Designing a minibinder against a Bdelloidea alpha-type protein kinase domain-containing protein

Target sequence: MDGITKQSSYNFDQYAWPPDGDFYPGRFITDCVHLASGSCRAAYLGKDTSTNQPIVIKQFIAERVHASKLDRYWSEDIQASNIAQDITNKYNEYMNTSKPIYFVVPVVHHCFKDIGRPFRPSERVLIEPYLGDTYEKFNTNHGLVLKPVSQGLSMATLSHFSYHITRGQYLLCDLQGVKKKDRYILTDPVICSLNEQFGLTDLGEDGIRSFFANHQCTPLCERSWLKHPSPQPYPDHQNLHGTLFRI

Starting binder sequence: MVKIVARDVRESDNEVEYVLVEEREGEEKPVAVIAAYRESEDSYTLFVTYLRGGREDDDEEYERRVGEPVVIEVGDERIEIRGLEDVRELARQ

Computed backbone of the complex, before any changes:
């Protein structure tokens, strides 16, 4: 099976993803080292004890997310990640690129007491590979470009491509991860959609319009690619570099 | 005739970024994205992303003092850069 149609462990550096074997209690542990928090989630450094590889464990912040909505939010996160991976597969094939883009799909794990604080017993968390300290963000979900074209050529191209290949339904944005010499490895996507169907970070058509208000086509973009007919910047916001979510 | 031409993407006092285009018999082909950023009065950083076969390829990053040469090979051309001003001069050719 080649990497164009499926994204395999060889595409994610030396760390296998998804992990092999069963997700038993005690397999994934945390160092209690907080890496980052967003509006609704916190991320911690951890380890897969079976492979000894570093991972990121993400939980919903209890005071920000009602327990009755957790299943929906997990579904939206996993669905967005699966769609993002599918879009990158299409991008890699369409562009016939020598620097392919890979997208992580996180796995859900049921915590037991052996993961430890701050996690509760039976809490469901997302687990992803730790991508390292060269992690960077290329654009936001509200249309801000954070890296010049020279530092992320495929990232601006990918966001535009995503709108085109989905016939104007979706915009893949909030692109972030690691840029390697021969590939990009991305995680934690946002999809802006016409129906606002991908959760709190889905800024809908306003997010799409803002992308196109700020977008300059790269040399890899095609003139025939679909563009939003009415670009308009997202309203002013104090959080210039972070992910924005609907209230 | 074959030559390398810059197409201006973005420029300010401390930075310049553009696409290098190879012109061949009236046809244009992008061959690199080049950027320079002033770090201090006498130092700068140069980024080059090559486009080979119409695809994103290698990246190069150089940290240099003004006057230290960097030679990049784009298409069939060798281009020498000794500072941010040399990158701007490419856009004027």
């Amino acid at each position: 099976m080649d990497g164009i149609t499926k994204q395999s462990s060889y595409n994610f550096d030396q760390y296998a993803w998804p992990p092999d074997g069963d997700f038993y209690p005690g397999r994934f542990i945390t160092d209690c080292v907080h890496l980052a928090s967003g509006s609704c989630r916190a991320a911690y450094l951890g380890k897969d004890t079976s492979t000894n590889q570093p991972i990121v464990i993400k939980q919903f912040i209890a005071e920000r997310v009602h327990a009755s909505k957790l299943d929906r939010y997990w579904s939206e996160d996993i669905q967005a990640s699966n769609i993002a991976q599918d879009i990158t597969n299409k991008y890699n094939e369409y562009m016939n690129t020598s620097k392919p883009i890979y997208f992580v799909v996180p796995v859900v794990h049921h915590c037991f007491k052996d993961i430890g604080r701050p996690f509760r017993p039976s809490e469901r968390v997302l687990i992803e590979p730790y991508l390292g300290d060269t992690y960077e963000k290329f654009n936001t979900n509200h249309g801000l470009v954070l890296k010049p074209v020279s530092q992320g050529l495929s990232m601006a191209t990918l966001s535009h491509f995503s709108y085109h290949i989905t016939r104007g339904q979706y915009l893949l944005c909030d692109l972030q991860g690691v840029k390697k010499k021969d590939r990009y490895i991305l995680t934690d996507p946002v999809i802006c959609s016409l129906n606002e169907q991908f959760g709190l970070t889905d800024l809908g058509e306003d997010g799409i319009r803002s992308f196109f208000a700020n977008h300059q086509c790269t040399p890899l973009c095609e003139r025939s690619w679909l563009k939003h007919p009415s670009p308009q910047p997202y309203p002013d916001h104090q959080n210039l570099h972070g992910t924005l979510f609907r209230i | 005739m074959v030559k390398i031409v810059a197409r201006d993407v973005r420029e300010s006092d401390n930075e310049v970024e553009y696409v290098l285009v190879e012109e061949r018999e009236g046809e244009e082909k992008p061959v690199a994205v080049i950027a320079a950023y002033r770090e201090s009065e006498d130092s700068y950083t140069l980024f080059v992303t090559y486009l080979r076969g119409g695809r994103e390829d290698d990246d190069e990053e150089y940290e240099r003092r003004v006057g230290e040469p960097v030679v990049i090979e784009v298409g069939d051309e060798r281009i020498e850069i000794r500072g941010l001003e040399d990158v701007r001069e490419l856009a004027r050719q």

All structures here are computed, and each reported effect is a prediction from those models rather than a measurement.

Design 1 gives the binder histidine in place of Tyr18 and glutamine in place of Arg55. Tyr18 has no lasting contact with the target, while Arg55 lies against the target's Asn96 and Thr97 and hydrogen bonds to the Asn96 backbone. The binder is now predicted to bind more readily, and this becomes the running best. His18 also stays clear of the target, whereas Gln55 keeps the Asn96 bond and adds one to the Ser98 backbone. That bond may help, though the replacements are not tested separately.

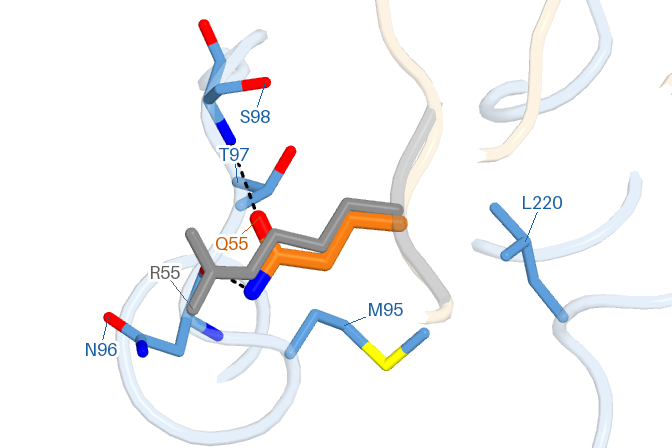
Glutamine in place of Arg55 near target residues Met95 to Ser98, with the old side chain gray, the new one orange and the target blue. Dashes in these pictures mark polar contacts in a single prediction; the text follows the consensus of the predictions, so the two can differ.

Design 2 has glutamine in place of Glu56 and glutamate in place of Asp57. Glu56 forms a salt bridge with the target's Lys99, hydrogen bonds to Ser98, Ser154 and Tyr184, and rests against Leu153. The Asp57 backbone bonds to Lys99. Predicted binding drops sharply, and the pair is discarded. The model cannot place this binder reliably. Losing the charge that pairs with Lys99 is a plausible cause, but the longer side chain at 57 may contribute.

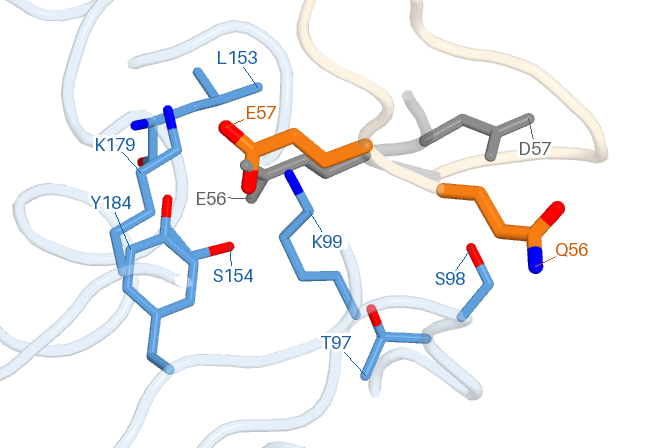
Glutamine in place of Glu56 and glutamate in place of Asp57, overlaid on the earlier pose near target Lys99, Ser154 and Tyr184.

Design 3 puts tyrosine in place of Glu56 alone, at the same site among the target's Lys99, Ser154 and Tyr184. When this is modelled, the complex is greatly destabilized, so glutamate stays. No dependable binding mode emerges. A neutral ring cannot reproduce the salt bridge, on which this version of the binder seems to rely.

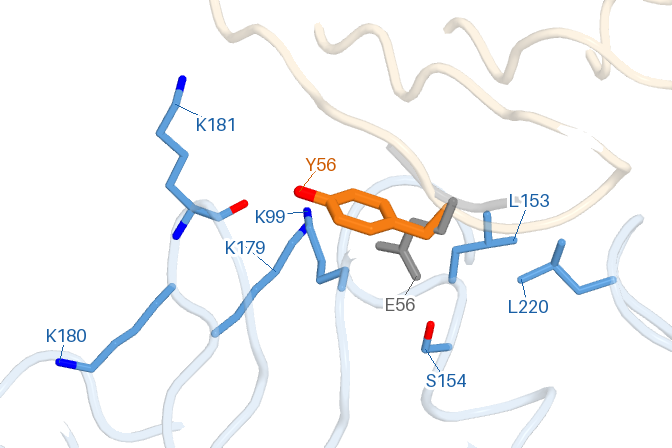
Tyrosine in place of Glu56, overlaid on the earlier pose near target Lys99, Leu153 and Ser154.

Design 4 has phenylalanine in place of Val19, glutamine in place of Tyr37, tryptophan in place of Thr49 and glutamine in place of Leu51. Val19 and Leu51 touch the target's Pro219, with Leu51 also reaching Leu153 and Leu220. Tyr37 meets Pro148, and both it and Thr49 hydrogen bond to Ser150. This binder is expected to stick far worse than the running best and is dropped. Its placement is uncertain. Added bulk and a polar group on a nonpolar patch could both hurt, but no single replacement can be blamed.

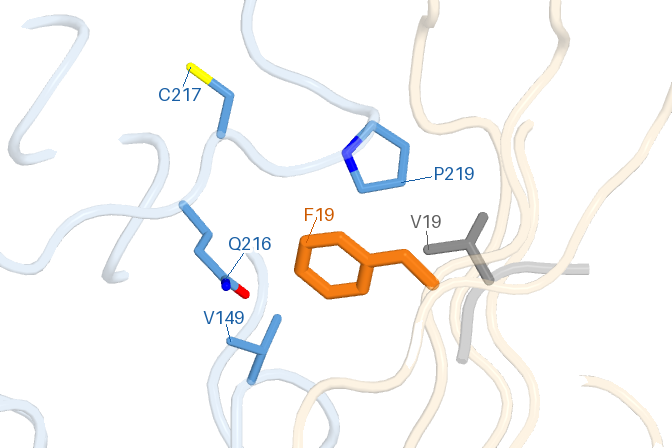
Phenylalanine in place of Val19 near target Val149 and Pro219.

Design 5 puts arginine in place of Glu56, the binder's salt-bridge partner for the target's Lys99. The binder is predicted to bind much less readily, and the running best stands. The model finds no clear arrangement for the complex. A positive charge beside Lys99 probably turns attraction into repulsion.

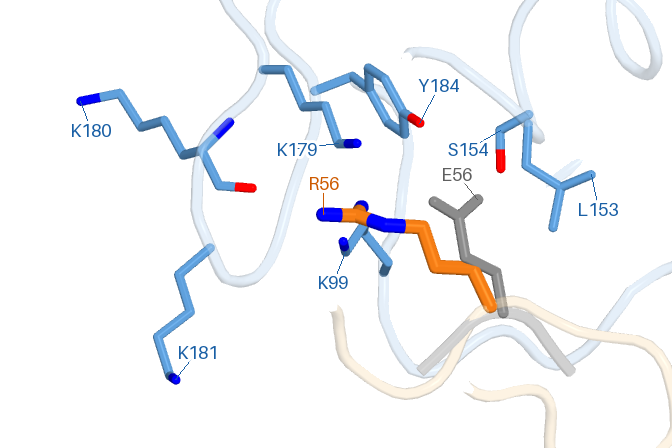
Arginine in place of Glu56, overlaid on the earlier pose near target Lys99, Lys179 and Lys181.

Design 6 has serine in place of Asp57, whose backbone hydrogen bonds to the target's Lys99. Predicted binding stays about level, and the replacement is not adopted. Ser57 only grazes Lys99, which suggests that neither the earlier bond nor this particular negative charge matters much.

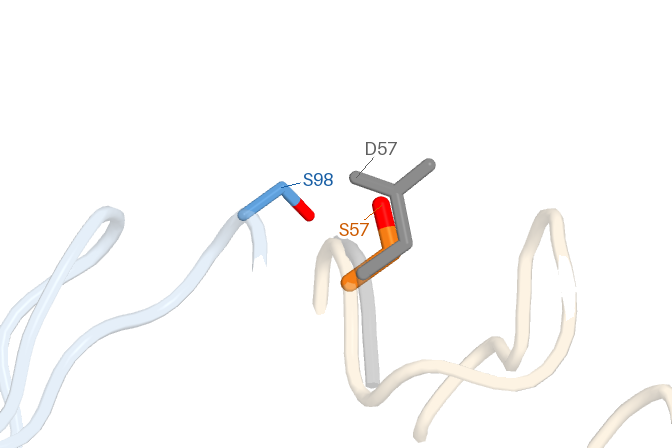
Serine in place of Asp57 near target Ser98.

Design 7 has histidine in place of Glu17, glycine in place of Pro30, valine in place of Ala35 and tryptophan in place of Tyr37. Glu17 hydrogen bonds to the target's Val149 backbone and to Ser150, and Pro30 touches Pro219. Ala35 brushes Ser150, while Tyr37 bonds to it and leans on Pro148. The modelled complex is strongly destabilized, and none of these is kept. With no trustworthy structure to inspect, crowding and lost bonds around Ser150 are only a possible explanation.

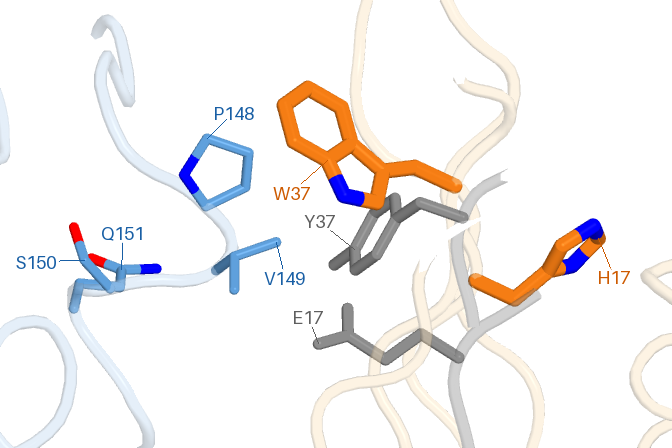
Histidine in place of Glu17 and tryptophan in place of Tyr37 near target residues Pro148 to Gln151.

Design 8 puts leucine in place of Asp58, which makes only glancing contact with the target's Lys181. The binder bearing it is predicted to stick far worse than the running best, so aspartate stays. The model no longer settles on a position for the binder. So slight a contact does not explain the loss, although a negative charge near the lysine may matter without close contact.

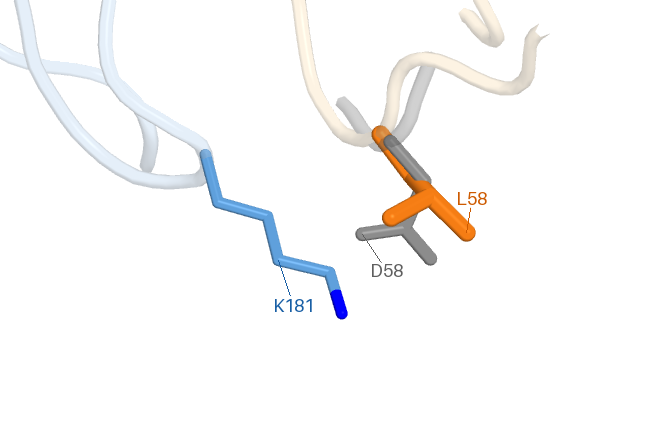
Leucine in place of Asp58 near target Lys181.

Design 9 has serine in place of Ala35, which just reaches the target's Ser150. The binder is now expected to bind more readily and becomes the running best. Ser35 hydrogen bonds to Ser150. Nearby, the binder's Glu17 takes over contact with the target's Pro148 from Tyr37, and Thr49 meets the target's Leu153. The hydroxyl probably helps by supplying a polar partner with very little added bulk.

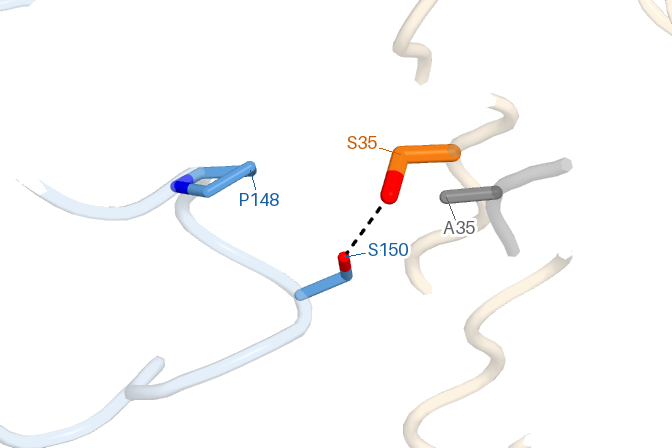
Serine in place of Ala35 near target Pro148 and Ser150.

Design 10 puts tyrosine in place of Glu56, now with Ser35 present. The glutamate still engages the target's Lys99, Ser154 and Tyr184. Computed binding falls steeply, and the replacement is set aside. The complex is again poorly defined, so the new bond from Ser35 apparently cannot make up for the glutamate's interactions.

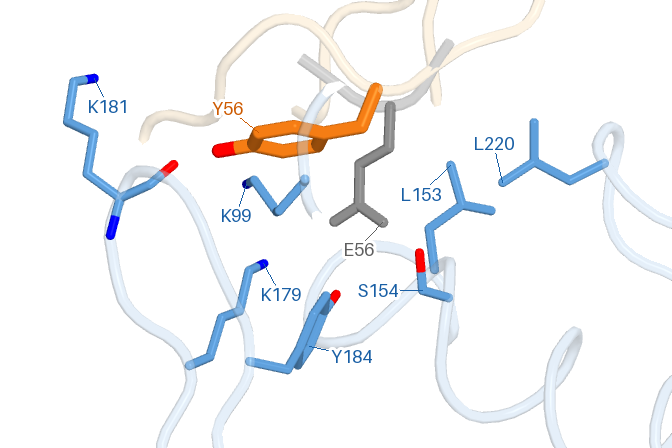
Tyrosine in place of Glu56, overlaid on the earlier pose near target Lys99, Ser154 and Tyr184.

Design 11 has tyrosine in place of Arg10, isoleucine in place of Phe47, phenylalanine in place of Leu51 and methionine in place of Asp59. Arg10 hydrogen bonds to the target's Gln216, Phe47 lies against Gln151, and Leu51 touches Leu153 and Leu220. Asp59 forms salt bridges with Lys99 and Lys179. In the model the complex is severely destabilized, and the running best is unchanged. No credible docking results. Methionine cannot pair with the lysines, which may be one cost among several.

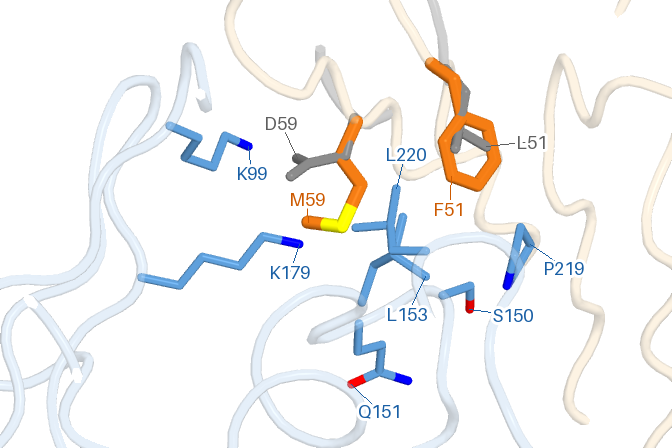
Phenylalanine in place of Leu51 and methionine in place of Asp59, overlaid on the earlier pose near target Lys99, Leu153, Lys179 and Leu220.

Design 12 has threonine in place of Val33, arginine in place of Gln55, glutamine in place of Glu56 and serine in place of Asp59. Val33 touches the target's Val149, Ser150 and Pro219, and Gln55 bonds to the backbone of Met95, Asn96 and Ser98. Both acids pair with Lys99. This binder is predicted to stick far worse than the running best and is not kept. Its position is unresolved. Removing both of Lys99's charged partners is a likely contributor, though nothing here isolates it.

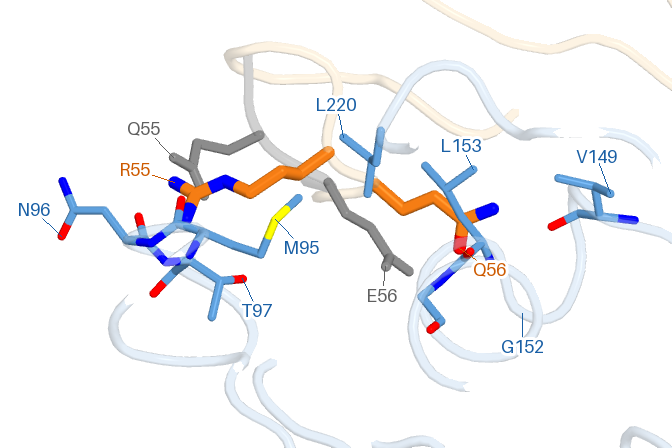
Glutamine in place of Glu56 and arginine in place of Gln55, overlaid on the earlier pose near target Met95, Asn96, Thr97 and Ser154.

Design 13 has alanine in place of Leu51 and glutamate in place of Asp58. Leu51 rests on the target's Leu153 and Leu220, and Asp58 by now forms a salt bridge with Lys181. The binder is expected to bind much less readily, so both original residues remain. The predicted arrangement is unreliable. Since glutamate preserves the charge, lost nonpolar contact at 51 is a reasonable suspect, but the extra length at 58 could also matter.

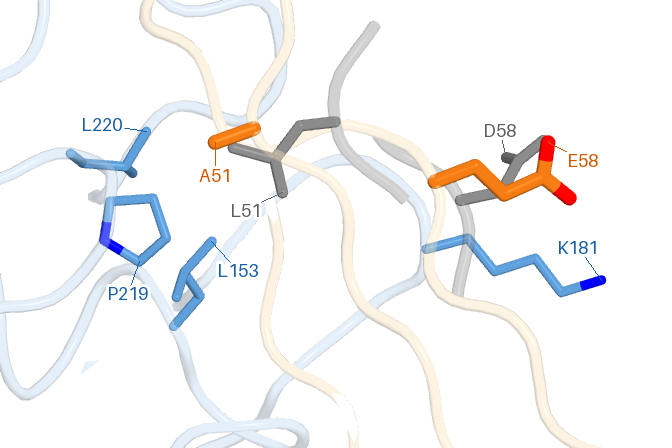
Alanine in place of Leu51 and glutamate in place of Asp58 near target Leu153, Lys181 and Leu220.

Design 14 puts histidine in place of Phe47, which lies against the target's Gln151. Predicted binding goes up, making this the running best. His47 keeps that contact and also touches and hydrogen bonds to Ser150. The binder's Val33 shifts from the target's Val149 to Leu153, while Thr49 leaves Leu153 and Leu51 leaves Leu220. A ring that can hydrogen bond appears to suit this polar spot better than a purely hydrocarbon one.

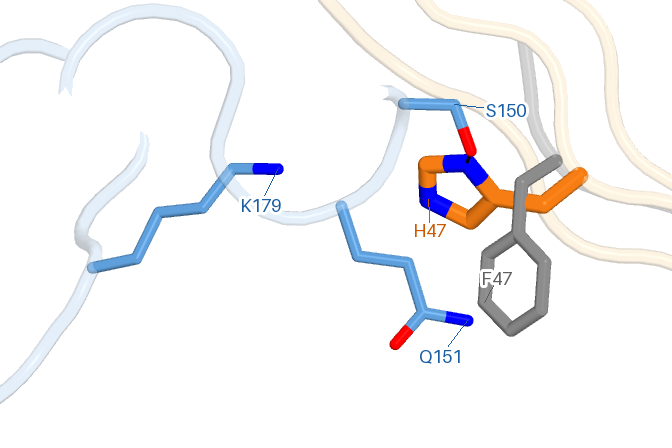
Histidine in place of Phe47 near target Ser150, Gln151 and Lys179.

Design 15 puts tyrosine in place of Glu56, this time alongside His47. The glutamate retains its bonds to the target's Lys99, Ser154 and Tyr184. The modelled complex is greatly destabilized, and the running best holds. The binder again lacks a well-defined position, suggesting that His47 does not offset the loss of those bonds either.

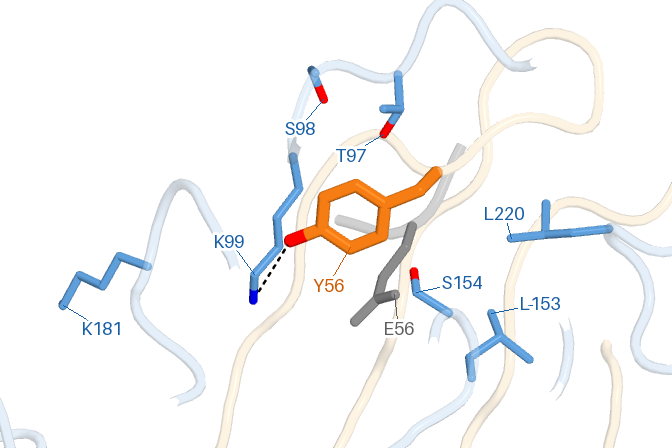
Tyrosine in place of Glu56 near target Lys99, Leu153 and Ser154.

Design 16 has isoleucine in place of Val19, alanine in place of Val33, arginine in place of Gln55 and tyrosine in place of Glu56. Both valines touch the target's Pro219, and Val33 also meets Ser150 and Leu153. Gln55 bonds to Met95 and Thr97, and Glu56 to Lys99, Ser154 and Tyr184. This binder is predicted to stick better than the running best and succeeds it.

Ile19 now reaches the target's Val149 as well as Pro219, Ala33 touches only Ser150, Arg55 has only faint contacts, and Tyr56 lies against Lys99. The binder's Asp8 gains a hydrogen bond to Gln216, His47 gains bonds to Lys179 and Ser150, and Glu17 loses its bonds to Ser150. Tyrosine alone at 56 is consistently unfavorable, so the accompanying replacements may reseat the binder enough to accommodate it. Which of them is responsible is unknown.

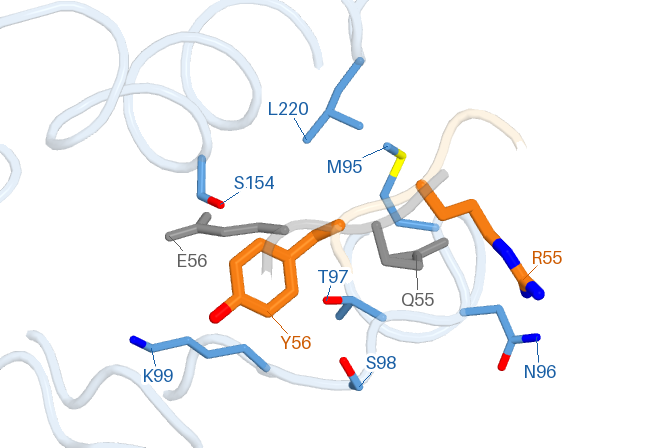
Tyrosine in place of Glu56 and arginine in place of Gln55 near target residues Met95 to Lys99 and Ser154.

Design 17 has lysine in place of Glu17 and tyrosine in place of Leu51. Glu17 touches the target's Pro148 and Val149 and bonds to the Val149 backbone, while Leu51 sits against Pro219. The binder is predicted to bind far less readily, and the pair is discarded. The model offers no convincing complex. Charge reversal at 17, a bulkier side chain at 51, or both could be responsible.

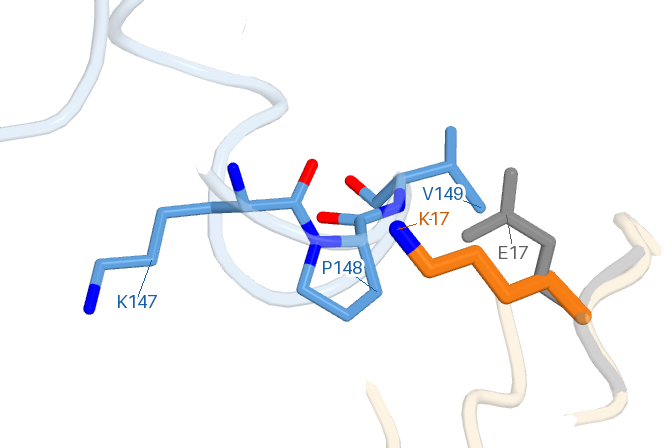
Lysine in place of Glu17, overlaid on the earlier pose near target Lys147, Pro148 and Val149.

Design 16 is the best overall, with a confidently modelled interface and predicted binding far better than the start. It carries His18, Ile19, Ala33, Ser35, His47 and Tyr56, with position 55 back to arginine.

Final binder sequence: MVKIVARDVRESDNEVEHILVEEREGEEKPVAAISAYRESEDSYTLHVTYLRGGRYDDDEEYERRVGEPVVIEVGDERIEIRGLEDVRELARQ

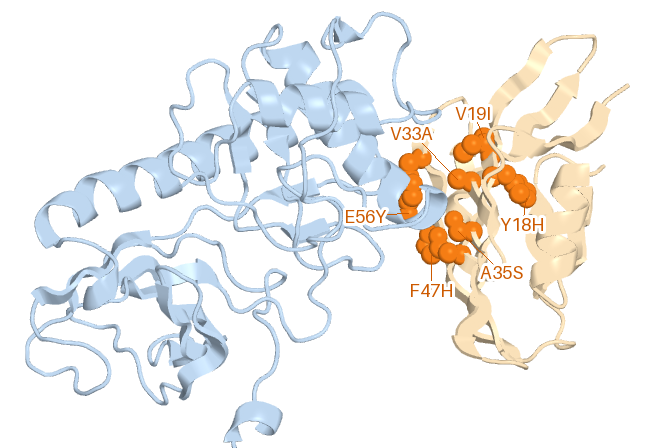
The final complex, with the target pale blue, the binder pale orange and the side chains that differ from the start as orange spheres.

The predictions favor a binder that surrounds the target's Ser150 with hydrogen-bonding partners: a small hydroxyl at binder position 35, histidine at 47 and threonine at 49. Ser35 and His47 have the clearest support, since each improves predicted binding on its own. The target's Val149 and Pro219 suit moderate-sized nonpolar side chains, supplied by the binder's Ile19, Pro30 and Leu51, with Glu17 bonding to the Val149 backbone. The target's Lys181 and Lys99 favor acidic partners at binder positions 58 and 59, while position 57 tolerates serine.

Binder position 56 depends on its surroundings. Glutamate is favored over every lone replacement tried, and tyrosine is favored only together with Ile19, Ala33 and Arg55. The predictions argue against arginine at 56 and leucine at 58, both near target lysines. They also discourage disturbing Glu17, Leu51 or Asp59, although that evidence comes only from combined replacements.